A tyrosine projects from a helix of the Vagococcus PTS lactose/cellobiose transporter subunit IIA, beside a strip of nonpolar side chains. This surface is the target of an antibody Fv. All structures and binding effects described here come from computer prediction, not from experiment.

Target sequence: MINQDEQSEERAIMLIVHGGYARSLALQAIEAAKEGKYTVAAQLQMEATEELNKANRFQKEVINDNLVAREEGRSVSLMDIHAQDHYMNALTIIDLADNFIELFKMKRGG

Starting Fv: VH: EVQLQQSGPDLVKPGASVKISCKTSGYTFTDYAIHWVKQSHGKSLEWIGGIRPGIDAASYNQKFKDKATMTVDKSSSTGYMELRSLTSEDSAVYYCTRVDLSDGSYNLESYWGQGTLVTVSS VL: DIQMTQTTSSLSASLGDRVTITCSASQGIDFVLNWYQQKPDGTVKLLIYYAIFLQSGVPSRFSGSGSGTDYSLTISNLEPEDIATYYCQQIYNNPITFGGGTKLEIK

Binder residues carry the label HC (heavy chain) or LC (light chain), and unlabelled residues belong to the target. Numbering is sequential along each chain.

At the start, HC Tyr106 lies against that tyrosine, Tyr21, and against Val17 and Gly20. HC Arg52 forms a salt bridge with Glu47, while HC Ile55 rests on Gln43 and Leu44. LC Phe31, LC Tyr50, LC Ile52 and LC Phe53 cover the strip around Ile13 and Val17, and LC Asp30 hydrogen-bonds to His82 and His86. This design is the first reference. Each candidate is built from the current reference and replaces it only if predicted binding improves.

The candidate HC Arg52→Asn/HC Tyr106→Phe/LC Ile52→Phe is predicted to impair binding severely. It has no reliable placement on the target, so only the old contacts offer clues. Asparagine lacks the charge that pairs with Glu47, and phenylalanine lacks a hydroxyl for hydrogen bonding to the backbone of Gly20 and Tyr21. Either loss could matter, as could added bulk against Ile13.

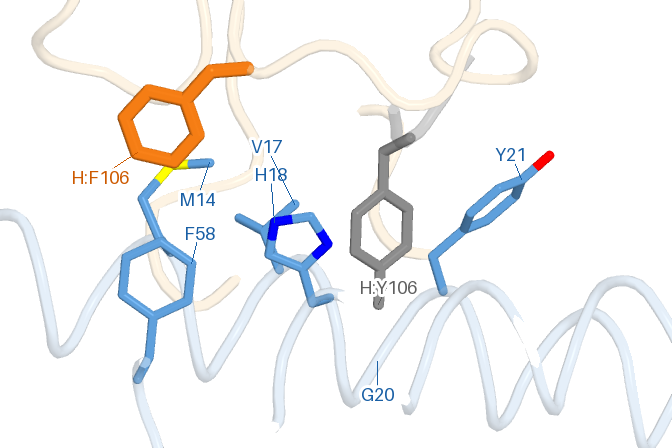
HC Tyr106→Phe is laid onto the reference pose near Val17, Gly20 and Tyr21, with the old side chain gray, the new one orange and target residues blue. Only one of the repeated predictions is pictured each time, with dashes for its possible hydrogen bonds; the discussion ignores those that don't recur across predictions.

With HC Ser102→Gly/HC Gly104→Asn/LC Tyr50→Ile, computed binding goes down sharply, and again no dependable pose emerges. The original HC residues only graze the target, whereas LC Tyr50 sits on Val17. A branched isoleucine may cover that valine less well than a flat ring, although moving a glycine could also reshape the HC loop.

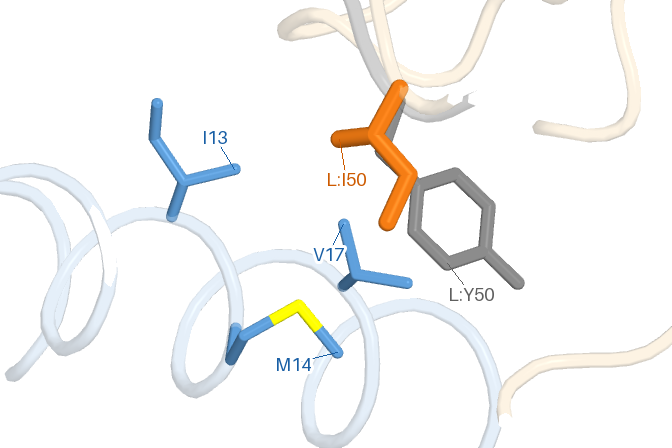
LC Tyr50→Ile is shown with Ile13, Met14 and Val17.

HC Gly104→Asp/HC Tyr106→Lys/LC Tyr92→Val leaves predicted binding about level. HC position 106 gives up its contacts around Tyr21, and the lysine forms a salt bridge with Glu10, which may compensate. The other changed positions make at most glancing contact before or after. The reference stays.

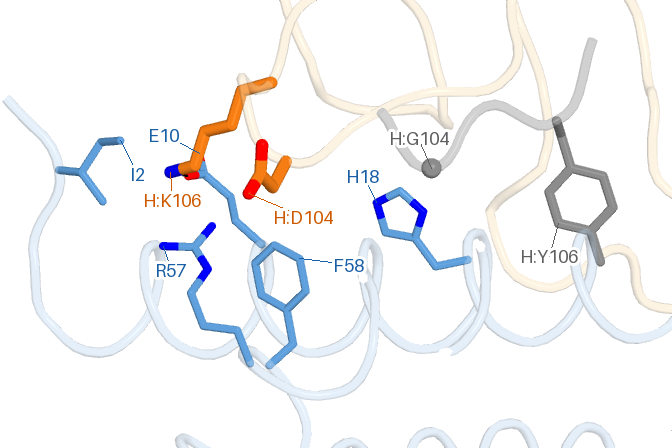
HC Tyr106→Lys/HC Gly104→Asp appears near Glu10, His18, Arg57 and Phe58, with the old binder laid onto the new pose.

HC Ser105→Pro/LC Asp30→Ser/LC Phe31→Thr also makes little difference to computed binding. The serine keeps a hydrogen bond to His82 and meets Ile16, but loses the bond to His86. The small threonine holds Ile13 while releasing Ile16 and Met79. LC Tyr92 now settles against His86, perhaps offsetting these losses.

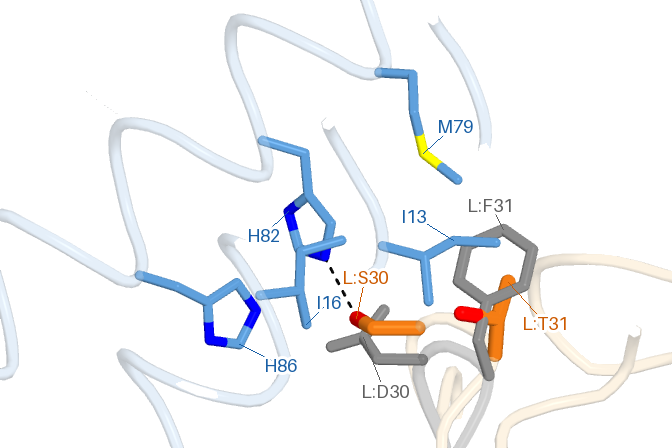
LC Asp30→Ser/LC Phe31→Thr is drawn with Ile13, Ile16, Met79, His82 and His86.

HC Ala57→Leu/HC Leu101→Tyr/LC Phe31→Tyr is predicted to improve binding and becomes the reference. Where the alanine only brushes Val40, HC Leu57 reaches Leu44. HC Tyr101 turns a marginal contact with Tyr21 into close packing, and LC Tyr31 keeps the old ring's contacts with Ile13, Ile16 and Met79. Burial of more nonpolar surface plausibly explains the gain, though no single change can be credited.

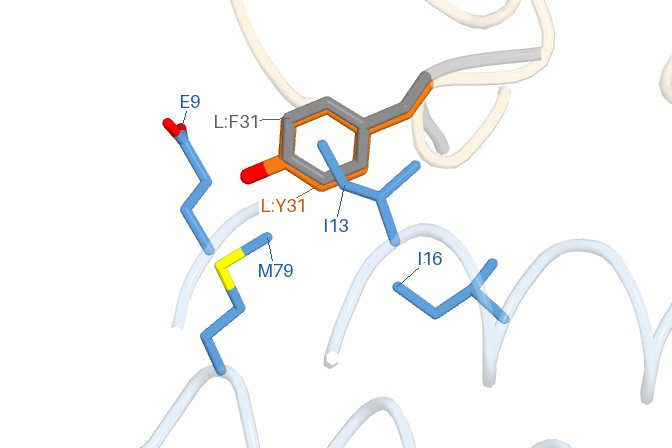
LC Phe31→Tyr is shown among Glu9, Ile13, Ile16 and Met79.

For HC Ile55→Lys/HC Tyr106→Arg/LC Asp30→Ser, predicted binding is much weaker. The contacts do not readily explain this: the lysine pairs with Glu47, the arginine pairs with Glu10, and the serine still bonds to His82 and His86. HC position 106 leaves Tyr21, but HC Ser102 moves against it. Charged groups must shed water to pair, so new salt bridges need not bring a net benefit.

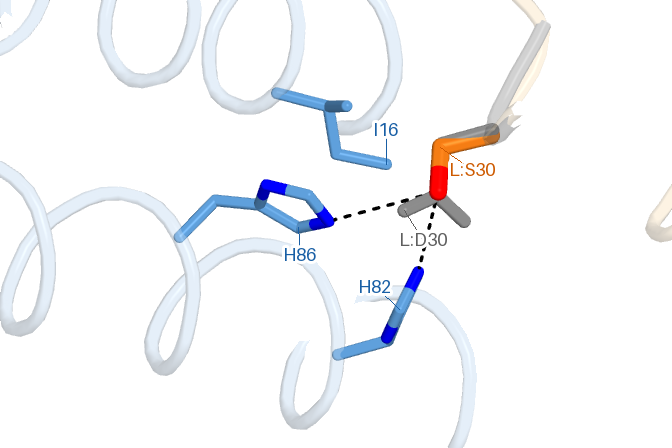
LC Asp30→Ser is shown beside Ile16, His82 and His86.

Computed binding goes far down with HC Gly104→Tyr/HC Ser105→Asp/LC Tyr31→Leu. The leucine retains Ile13 and Met79 but loses Ile16, the new tyrosine leans on Lys54, and the aspartate finds no lasting partner. The whole binder shifts, bringing HC Tyr106 to Glu10 and LC Tyr50 to Ile13. The cost may lie in this rearrangement more than in any one contact.

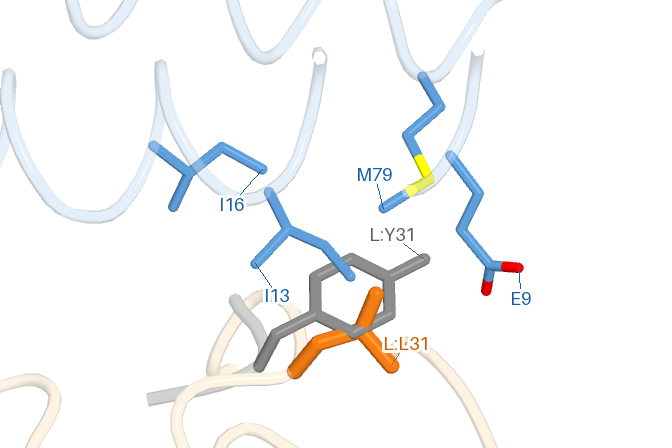
LC Tyr31→Leu appears with Glu9, Ile13, Ile16 and Met79.

After HC Tyr101→His/HC Ser105→Ile/LC Asn93→Pro, predicted binding is essentially unchanged. Histidine lies against Tyr21 as tyrosine does, suggesting that another flat ring can serve here. The other changes remove only faint contacts, and none is carried forward.

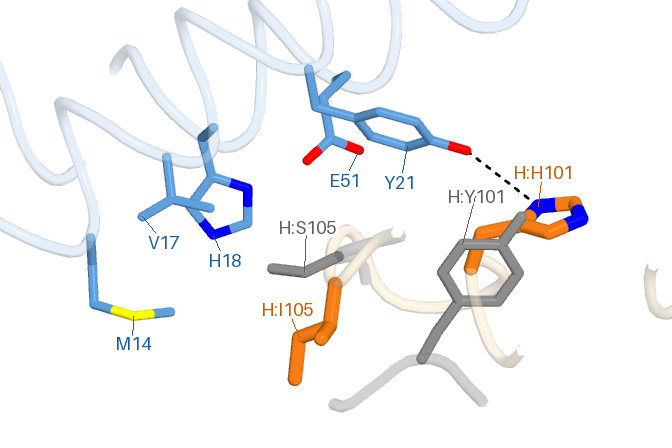
HC Ser105→Ile/HC Tyr101→His is drawn with Met14, Val17, His18, Tyr21 and Glu51.

Computed binding holds steady with HC Gly104→Tyr/LC Tyr31→Trp/LC Tyr92→Asn. Tryptophan spans Ile13, Ile16 and Met79 like the smaller aromatic residues. HC Tyr104 hydrogen-bonds to Arg57 and rests on Phe58, while the asparagine gives up a slight touch on His86. HC Gly104→Tyr can therefore be accommodated, and is unlikely to explain the earlier loss alone.

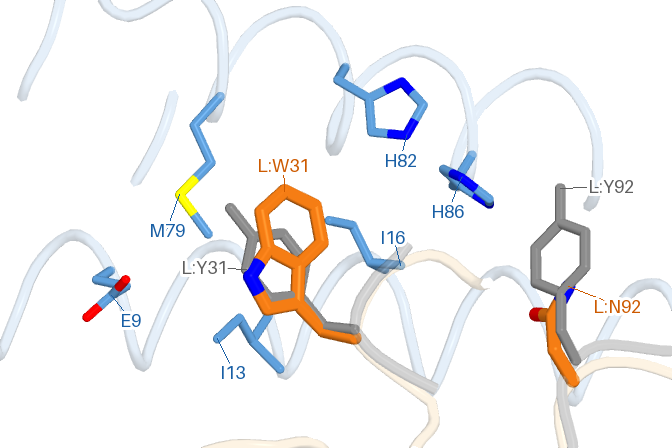
LC Tyr31→Trp/LC Tyr92→Asn is shown with Ile13, Ile16, Met79, His82 and His86.

HC Tyr101→Phe/LC Tyr31→Arg/LC Tyr50→His is predicted to impair binding greatly, and its pose is too uncertain to read. Phenylalanine preserves a ring for Tyr21, so suspicion falls on the LC changes. Arginine would bring a charge to the nonpolar Ile13, Ile16 and Met79, and histidine offers Val17 a smaller, more polar face.

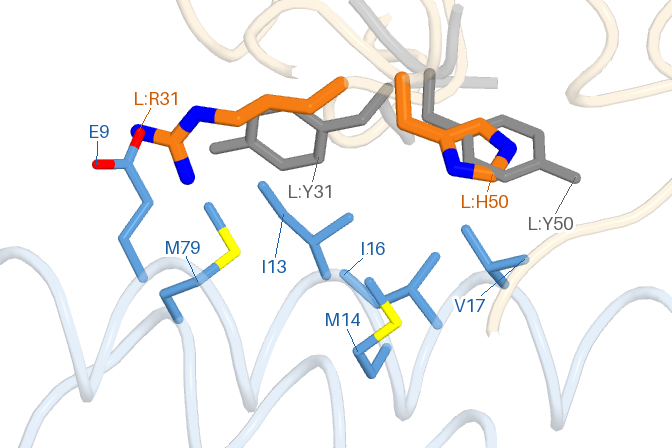
LC Tyr31→Arg/LC Tyr50→His appears with Ile13, Ile16, Val17 and Met79.

With HC Ile55→Val/LC Asp30→Thr/LC Phe53→Ile, predicted binding is far weaker, and no trustworthy complex results. In the reference, LC Phe53 spreads over Glu10, Ile13 and Met14, an area isoleucine may fail to cover. Branched threonine may also fit poorly beside His82 and His86. The valine shortens a side chain that touches the target only lightly in this reference.

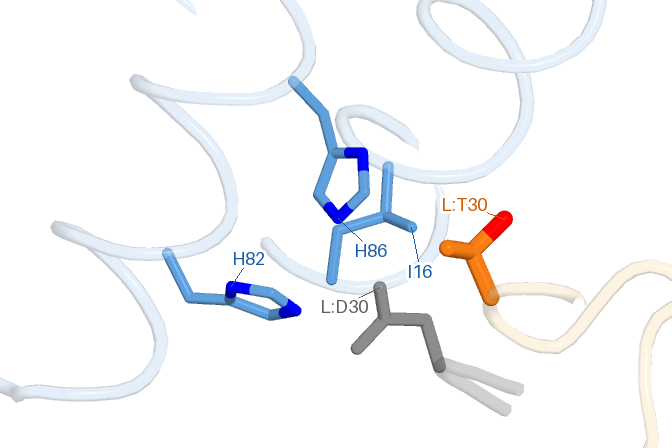
LC Asp30→Thr is drawn beside Ile16, His82 and His86.

HC Tyr106→Phe/LC Tyr31→Ile/LC Tyr92→Leu sends computed binding steeply down, leaving the new contacts undetermined. The changes remove a hydroxyl from the residue on Tyr21, a ring from the Ile13 patch and another ring near His86. HC Tyr106→Phe again accompanies a large loss, but other changes could be responsible on both occasions.

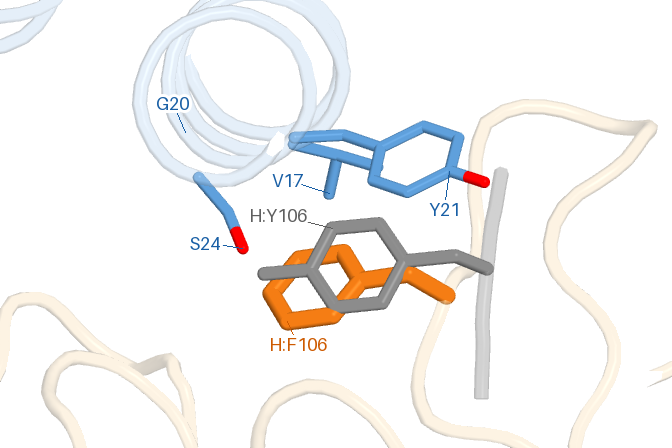
HC Tyr106→Phe is shown with Val17, Gly20, Tyr21 and Ser24.

HC Asp56→Asn/HC Ser105→Gly/LC Asp30→Gln has no appreciable effect on predicted binding. Glutamine keeps the hydrogen bonds to His82 and His86, which suggests that a polar partner can suit these histidines without a negative charge. The HC changes disturb only peripheral contacts.

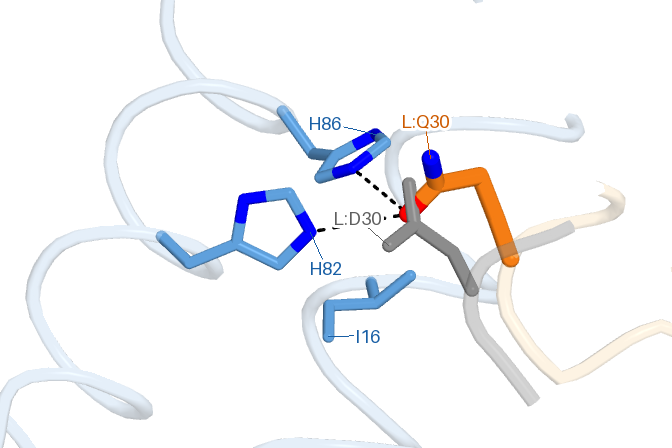
LC Asp30→Gln appears beside Ile16, His82 and His86.

With HC Ala58→Thr/HC Asp103→Ser/HC Ser110→Val, computed binding goes up, and this candidate becomes the reference. HC Asp103 only skims Met14 and His18, whereas HC Ser103 makes a backbone hydrogen bond with Lys54. HC Tyr101 gains a backbone hydrogen bond with Tyr21 as well. These bonds suggest a better-seated CDR-H3 loop. HC positions 58 and 110 have no stable target contact before or after, but could contribute indirectly.

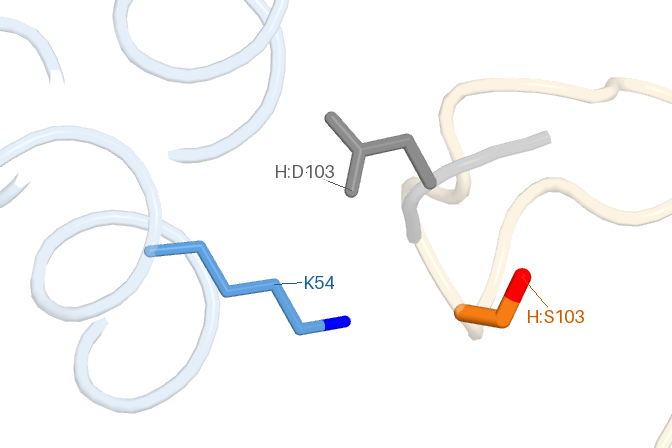
HC Asp103→Ser is shown near Lys54, with the old binder laid onto the new pose.

Predicted binding is much weaker for HC Tyr106→Thr/LC Asp30→Ser/LC Tyr50→Phe. In the new reference, HC Tyr106 lies against Met14 and Phe58 and hydrogen-bonds to Arg57, while threonine scarcely reaches Met14. The serine here loses the histidine bonds, and HC Tyr101 loses its backbone bond with Tyr21. LC Phe50 still covers Val17, so the other changes are the likelier causes.

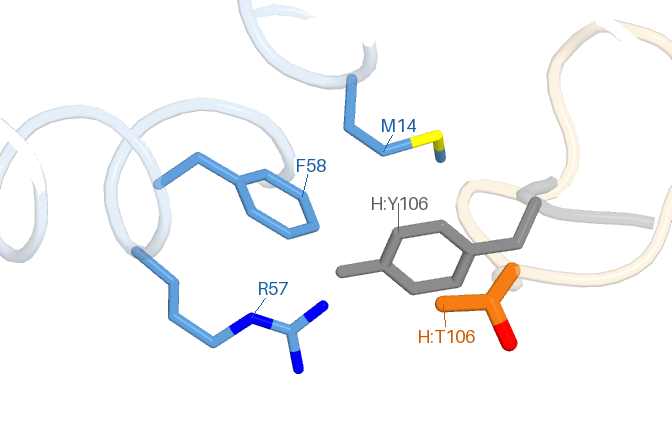
HC Tyr106→Thr is drawn with Met14, Arg57 and Phe58.

LC Asp30→Gly/LC Tyr50→Phe/LC Phe53→Trp is predicted to impair binding heavily, and the binder cannot be placed with confidence. Glycine has no side chain to offer His82 and His86, and tryptophan may be too bulky for the surface at Glu10, Ile13 and Met14. A role for the lost hydroxyl of LC Tyr50 cannot be excluded.

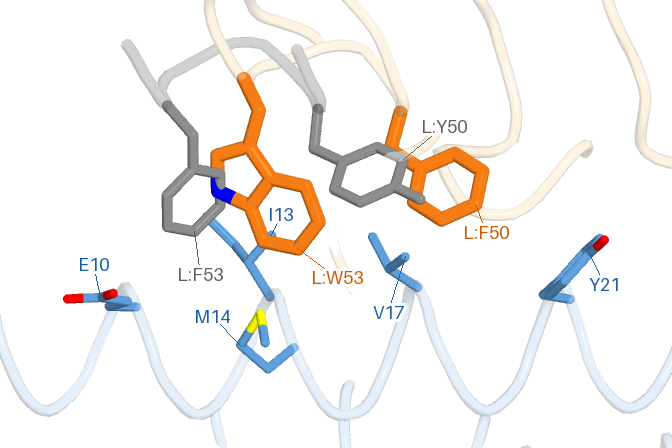
LC Phe53→Trp/LC Tyr50→Phe appears with Glu10, Ile13, Met14, Val17 and Tyr21.

The best design overall carries HC Ala57→Leu/HC Ala58→Thr/HC Leu101→Tyr/HC Asp103→Ser/HC Ser110→Val/LC Phe31→Tyr. Its predicted binding is far stronger than that of the starting Fv, and its interface is modelled with moderate confidence.

Final Fv: VH: EVQLQQSGPDLVKPGASVKISCKTSGYTFTDYAIHWVKQSHGKSLEWIGGIRPGIDLTSYNQKFKDKATMTVDKSSSTGYMELRSLTSEDSAVYYCTRVDYSSGSYNLEVYWGQGTLVTVSS VL: DIQMTQTTSSLSASLGDRVTITCSASQGIDYVLNWYQQKPDGTVKLLIYYAIFLQSGVPSRFSGSGSGTDYSLTISNLEPEDIATYYCQQIYNNPITFGGGTKLEIK

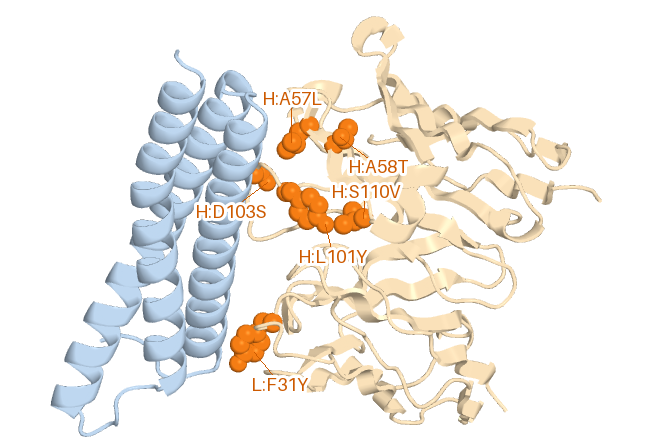
The final complex is shown with the target pale blue, the binder pale orange and the side chains that differ from the start as orange spheres.

Against this target, the predictions favor broad aromatic cover of the nonpolar strip. LC Tyr50 belongs on Val17, and LC Phe53, alongside LC Ile52, around Ile13. At LC position 31, phenylalanine, tyrosine and tryptophan all span Ile13, Ile16 and Met79. LC position 30 is best given a hydrogen-bonding partner for His82 and His86, such as aspartate or glutamine.

On the heavy chain, they favor HC Arg52 opposite Glu47, nonpolar HC Ile55 and HC Leu57 at Leu44, and a ring at HC position 101 beside Tyr21. The small HC Ser103 and HC Gly104 make backbone hydrogen bonds with Lys54 and His18, while HC Tyr106 joins Met14, Phe58 and Arg57. HC position 105 and LC position 92 accept several side chains.

Because the changes come in groups, the warnings are inferences. Every candidate that alters HC Arg52, HC Ile55, LC Tyr50, LC Ile52 or LC Phe53 has far weaker predicted binding. So do those with leucine, isoleucine or arginine at LC position 31, or glycine or threonine at LC position 30. Threonine at LC position 31 and lysine at HC position 106 are tolerated where other contacts appear, but the remaining replacements of HC Tyr106 accompany large losses. The predictions favor keeping these established contacts and adding packing and backbone hydrogen bonds where the binder only grazes the target.